The target is a TrkA family potassium uptake protein from Rothia.

Target sequence: MTGEKKTVAIIGLGRFGQSMALELMADGAEVLGIDNDPNVVQQMNNRLSHVVRADATNPEVLEQLDILDFDRIVVAIGNHLESSILVTSYLLRQGVTNIWAKAVSEQHGIILQQLGVEKVVFPERDMGKRVAHLLQGGLQEYIQIDRNCVTVMSSAPRVFVGKDVRPRQLLQQYGLAFTAFKDARGQWHHLPESMRVEATDTVVFSGPPQQVEQFARQYL

Starting nanobody, numbered sequentially along the chain: EVQLVESGGGVVQPGRSLRLSCAASGFPISERWVHWVRQAPGKGLEWIGNIKTSGGTNYNPSLKSLVTISRDDSTNTLYLQMNSLRAEDTAIYYCARIPGANGQLPGIKSYWGKGTLVTVSS

Computed backbone of the complex, before any changes:
Amino acid sequence: MTGEKKTVAIIGLGRFGQSMALELMADGAEVLGIDNDPNVVQQMNNRLSHVVRADATNPEVLEQLDILDFDRIVVAIGNHLESSILVTSYLLRQGVTNIWAKAVSEQHGIILQQLGVEKVVFPERDMGKRVAHLLQGGLQEYIQIDRNCVTVMSSAPRVFVGKDVRPRQLLQQYGLAFTAFKDARGQWHHLPESMRVEATDTVVFSGPPQQVEQFARQYL
Amino acid sequence: EVQLVESGGGVVQPGRSLRLSCAASGFPISERWVHWVRQAPGKGLEWIGNIKTSGGTNYNPSLKSLVTISRDDSTNTLYLQMNSLRAEDTAIYYCARIPGANGQLPGIKSYWGKGTLVTVSS
Repeated sequence: MTGEKKTVAIIGLGRFGQSMALELMADGAEVLGIDNDPNVVQQMNNRLSHVVRADATNPEVLEQLDILDFDRIVVAIGNHLESSILVTSYLLRQGVTNIWAKAVSEQHGIILQQLGVEKVVFPERDMGKRVAHLLQGGLQEYIQIDRNCVTVMSSAPRVFVGKDVRPRQLLQQYGLAFTAFKDARGQWHHLPESMRVEATDTVVFSGPPQQVEQFARQYL
Repeated sequence: EVQLVESGGGVVQPGRSLRLSCAASGFPISERWVHWVRQAPGKGLEWIGNIKTSGGTNYNPSLKSLVTISRDDSTNTLYLQMNSLRAEDTAIYYCARIPGANGQLPGIKSYWGKGTLVTVSS
């Protein structure tokens, strides 16, 4: 255990890399950003702990930055498949086990997983799925926990408005766990054993994706 | 734990040579760039040079003819050979792992030895 800040190297400062880097800085991490585009480096200068203009596919560059000593390495290269794979493969061969990598396609993700990347993320695909669920109507938030569980936020279902609802009965009837609500003043509360639902309430519930979608279609 | 321990310092007469050692532990010396840096009394840090994983070396141009960096992978030890020493070479000499080709990039992580004092005095 140490009292030192977590150190993160981010290779590729496209939109995803920049957003992640800035959020990590706000959380108190020390961040090294690496990009070969001088405009990106100039734009990010003084916003991260360090920003370096470099070609990360050159192993000597990674060696001179002593990148293997960072607590976490993220390969966020999205515009050049070969570069993503070359950098990731080099790091894995050097024994790095704490790599996260961005994938821009299913095939890219399969390759990264086969190489042994700890965590592969699909920012565009995952956001697209989230937005598609929101566009289908009734949902104000959609968070997939795993294949069989999503957590969502919605307006108060009209079938509940003006009635006392019991979370236990809702679970029996709909297969959905209602856990929290937000009142008209914007304050969040845990759902009690029984509560009267108002039209201005926002509710949070969880369940299997198919059951959530069916409920939203019918009652939201 | 990464550790670097310098040795070989002491008082030496002008014009003489001296070899400093840096014993590394916690990592193979051949797998990282390692630098020599010195600090004269009352002055800032001065980069001397480094050795790359390939065994290739880079030197501060103002010191290039006076110093040689080498390493022995079997003993995990880095060396600095200094020749034709002058009073201005009096300094604390450090070995260090720091990010950057010339040790100029401020490192998020760096590892320094405690240093070894070299005094060049008649």

All structures and effects on binding here are computed rather than measured.

The first candidate carries R97H and K109T in the binder's CDR3. R97 forms salt bridges with target D66 and D69, while K109 pairs with target D71, lies against T7 and D69, and hydrogen-bonds to the D69 backbone. Predicted affinity is far lower than for the starting design, which remains the parent (the best design so far). The new side chains cannot be placed reliably, but both are shorter and largely uncharged, so they probably serve this acidic patch poorly.

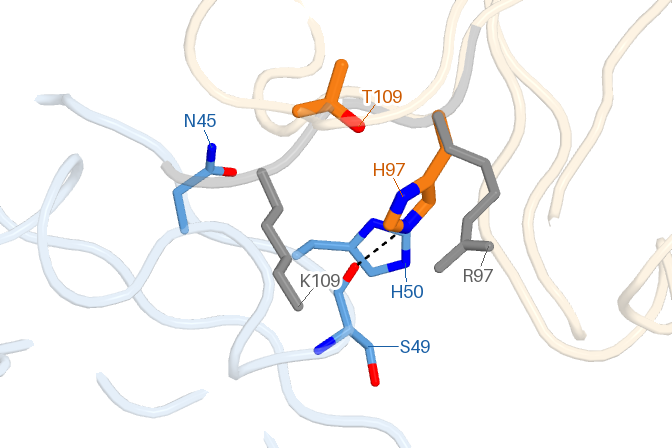
R97H and K109T are shown with target N45, S49 and H50, with old side chains gray, new ones orange and target residues blue. Only one of the repeated predictions is pictured each time, with dashes for its possible hydrogen bonds; the text follows the consensus of the predictions, so the two can differ.

P99D and L105M change CDR3 residues that rest on target L65 and V52, respectively. Modelled recognition of the target is much poorer than the parent's. No dependable binding mode emerges. A carboxylate beside a leucine is a plausible cost, though the methionine may contribute too.

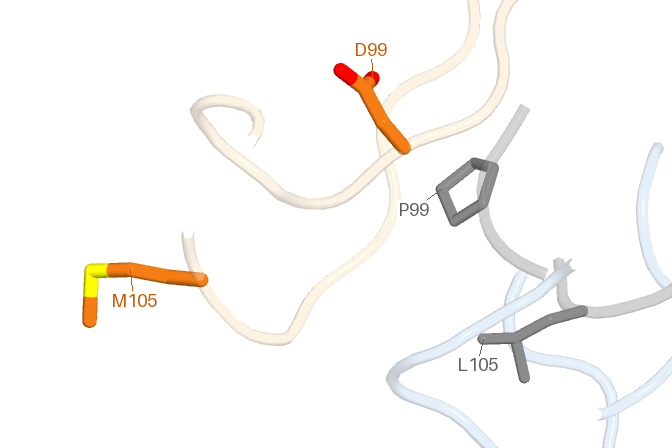
P99D and L105M are shown, with no target residue near enough to draw.

Next, I108M is paired with K109T. Binder I108, in CDR3, nestles among target E30, L32, H50 and F70, while its neighbour K109 reaches target D71. Here the mutations sharply lower predicted binding. The new contacts are uncertain, but losing the lysine's charge and swapping a branched side chain for a flexible one could both matter.

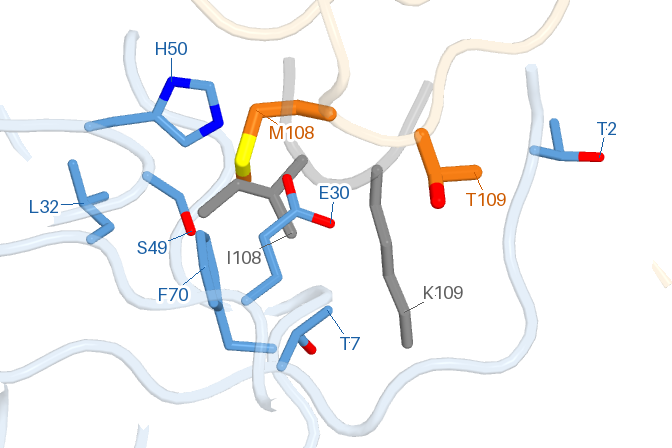
I108M and K109T are shown with target T7, E30, L32, H50 and F70.

R32K alters a CDR1 arginine that bridges to target D66 and D69, and I108S alters the side chain against target L32 and F70. This binder is predicted to underperform the parent badly, and its position on the target is unresolved. Lysine keeps the charge, so I suspect the lost hydrophobic packing, although arginine's forked tip may also count.

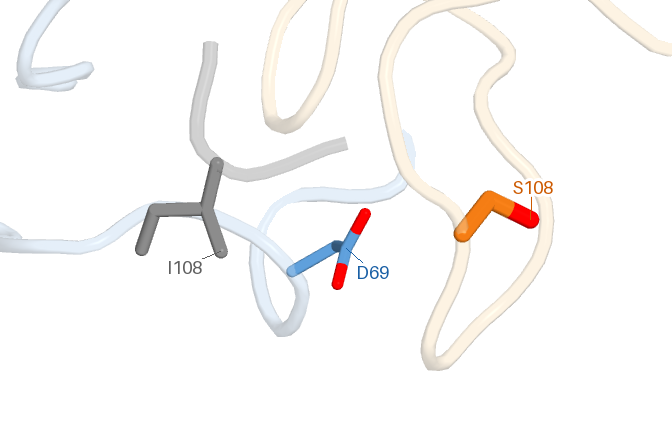
I108S is shown with target D69.

K52M and G100A come next. Binder K52, in CDR2, pairs with target E60, and G100 in CDR3 shares a backbone-to-backbone hydrogen bond with target Q64. The mutations are expected to weaken the complex greatly. There is no trustworthy geometry to inspect. Methionine cannot form the salt bridge, which is one possible cause, but the alanine's effect cannot be separated from it.

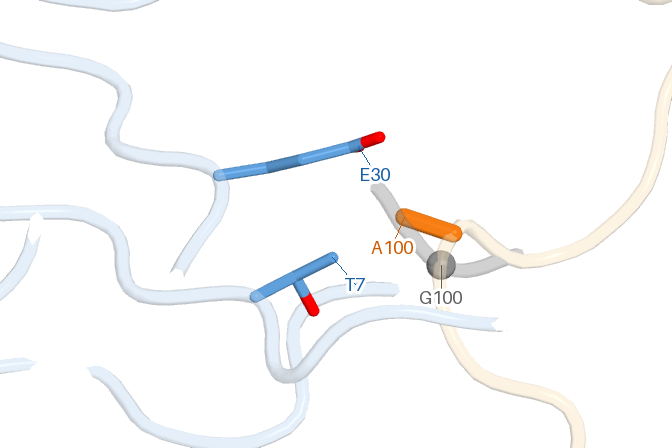
G100A is shown with target T7 and E30.

A101K and L105I both fall in CDR3, where A101 only grazes target Q64 and L105 leans on target V52. Computed affinity is far below the parent's. With the placement in doubt, I can only suggest that a charge at binder position 101 suits its surroundings poorly, or that isoleucine's branching disturbs the loop.

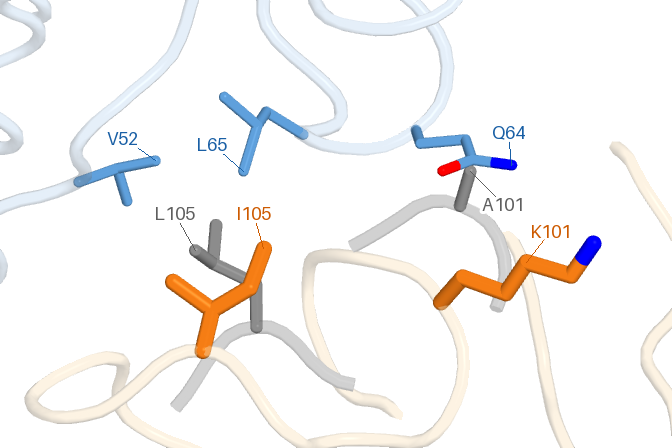
A101K and L105I are shown with target V52, Q64 and L65.

I98L and A101P replace CDR3 residues that each just brush target Q64. In this candidate, predicted recognition is poorer than in the parent. The model is too uncertain for contacts to explain why, though proline may restrict the loop's backbone unfavorably.

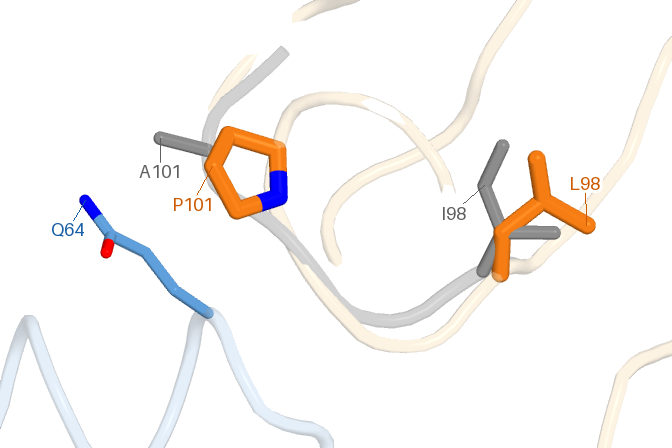
I98L and A101P are shown with target Q64.

R97H returns alongside K109Y, replacing the binder's links from these positions to target D66, D69 and D71. Here the pair lowers modelled binding steeply, leaving no reliable contacts to read. Tyrosine offers bulk and a hydroxyl, but these presumably cannot make up for the charge removed at both sites.

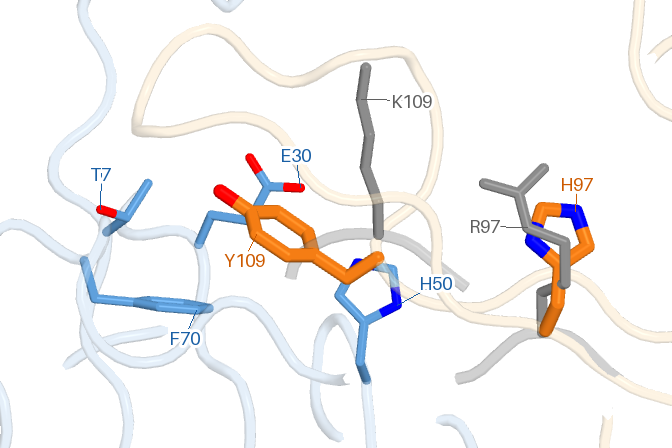
R97H and K109Y are shown with target T7, E30, H50 and F70.

L105Y and I108K change the aliphatic side chains that meet target V52 and the patch around target L32 and F70. The resulting binder is predicted to fall far short of the parent. Its docking is unclear. Burying a lysine against nonpolar residues is likely costly, and the tyrosine may also fit poorly.

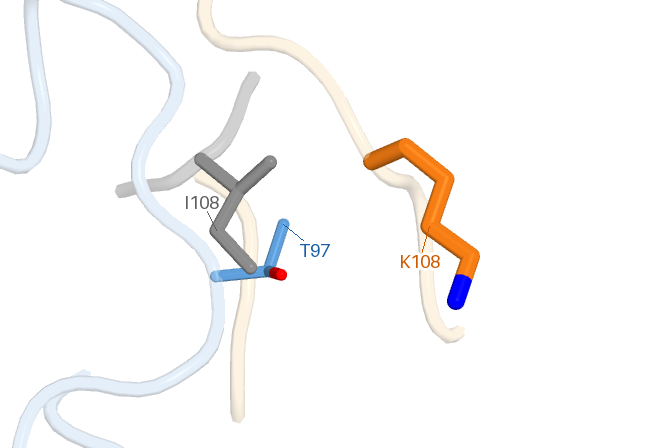
I108K is shown with target T97.

T53R and P99W involve a CDR2 threonine that hydrogen-bonds to target E63 and the proline on target L65. Together they are expected to weaken the complex. Neither new residue has a dependable position, but both are much larger and might crowd sites that were already in contact.

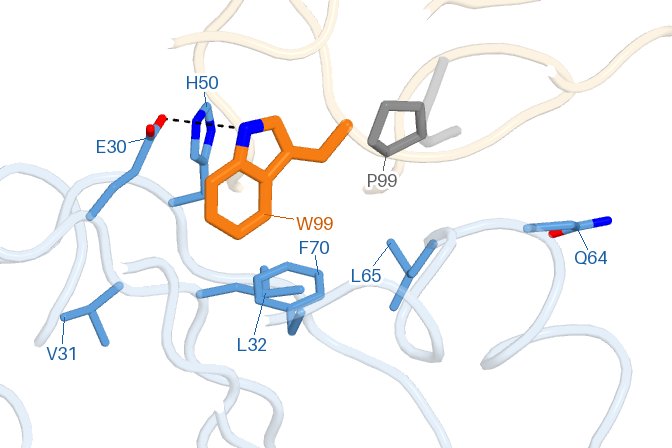
P99W is shown with target L32, H50, Q64, L65 and F70.

R32F and K109N replace the arginine facing target D66 and D69 and the lysine facing target D71. Predicted affinity is much lower than the parent's. The complex is poorly defined, and the simplest reading is that neutral side chains leave the aspartates short of partners.

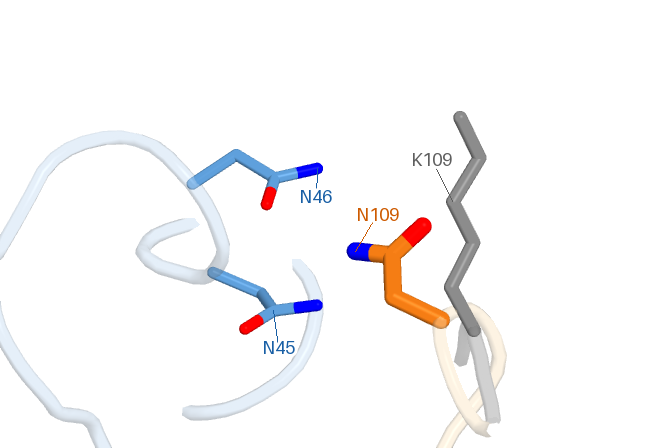
K109N is shown with target N45 and N46.

R97I with K109N exchanges the other arginine at target D66 and D69, plus the same lysine. Computed recognition is far poorer, so the starting design is still the parent. No arrangement is convincing, and lost charge pairing is again the likely reason.

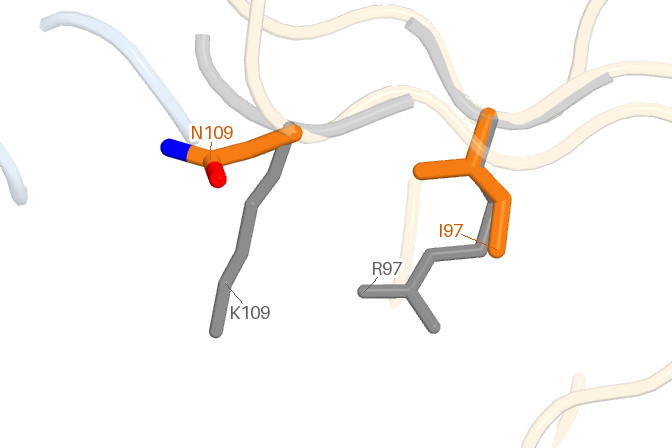
R97I and K109N are shown, with no target residue near enough to draw.

A101W and G107R enlarge small CDR3 residues that make only glancing contact with target Q64 and H50, respectively. Here the mutations greatly raise predicted binding, and both pass into the new parent. W101 spreads over target V52, A54, V61, Q64 and L65, a mostly nonpolar surface where a strand meets a helix, while R107 finds no consistent partner. Elsewhere, binder I108 picks up target S49, and binder K109 loses its salt bridge to target D71. The indole probably drives the gain by covering surface that alanine could not reach, although neither mutation is tested alone.

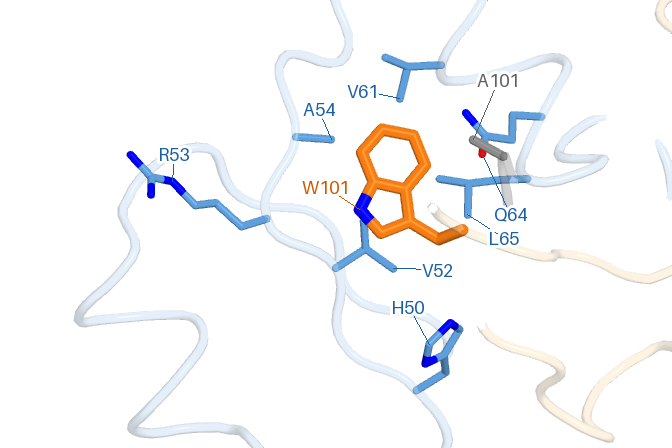
A101W is shown with target V52, A54, V61, Q64 and L65.

G100L and P106L are made in this parent's CDR3, where G100 now only skims target Q64 and L65, and P106 sits against target H50. The candidate is predicted to outbind the parent, and both mutations are kept. L100 has a backbone hydrogen bond with target Q64, and L106 retains the contact with target H50. Binder K109 regains its salt bridge to target D71, while binder I108 releases target S49. Since the leucines show no new packing partners, the benefit may come from a better-seated loop.

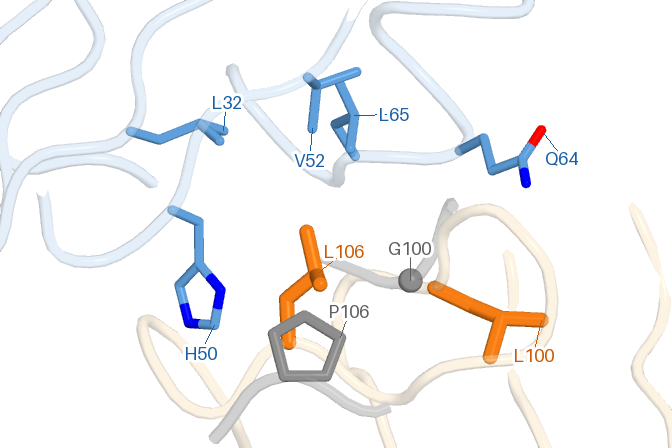
G100L and P106L are shown with target L32, H50, V52, Q64 and L65.

The best design overall therefore carries G100L, A101W, P106L and G107R. Its predicted binding is far better than the starting nanobody's, with moderate confidence in the modelled interface.

Final sequence: EVQLVESGGGVVQPGRSLRLSCAASGFPISERWVHWVRQAPGKGLEWIGNIKTSGGTNYNPSLKSLVTISRDDSTNTLYLQMNSLRAEDTAIYYCARIPLWNGQLLRIKSYWGKGTLVTVSS

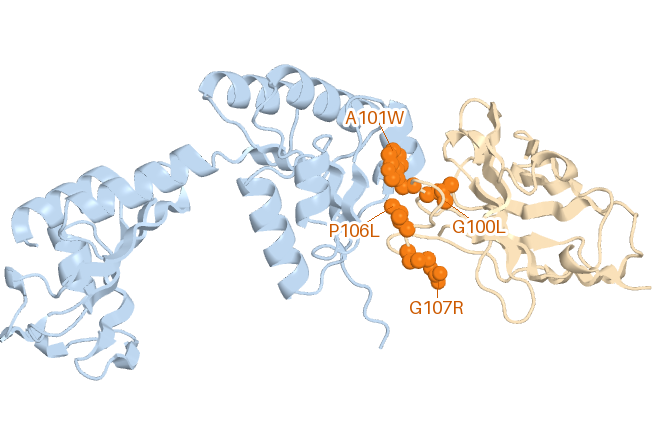
The whole final complex is shown with the target pale blue, the binder pale orange and the mutated side chains as orange spheres.

For this target, the predictions favor positive side chains facing the acidic residues: binder R32 and R97 at target D66 and D69, binder K109 at target D71, and binder K52 at target E60. Hydrogen bonds support these, from binder W33 and T53 to target E63 and from binder Y111 to target D69. They also favor a hydrophobic CDR3, with a large aromatic at 101 over target V52, V61 and L65, isoleucine at 108 against target L32 and F70, proline at 99, and leucines at 100 and 106.

The changes to avoid appear to be neutralizing those basic residues, making binder position 108 polar, and putting charge or great bulk at 99. Because every candidate changes two residues, these assignments are inferences. The predicted gains come from keeping the charged anchors while building out small CDR3 residues beside the target's nonpolar surface.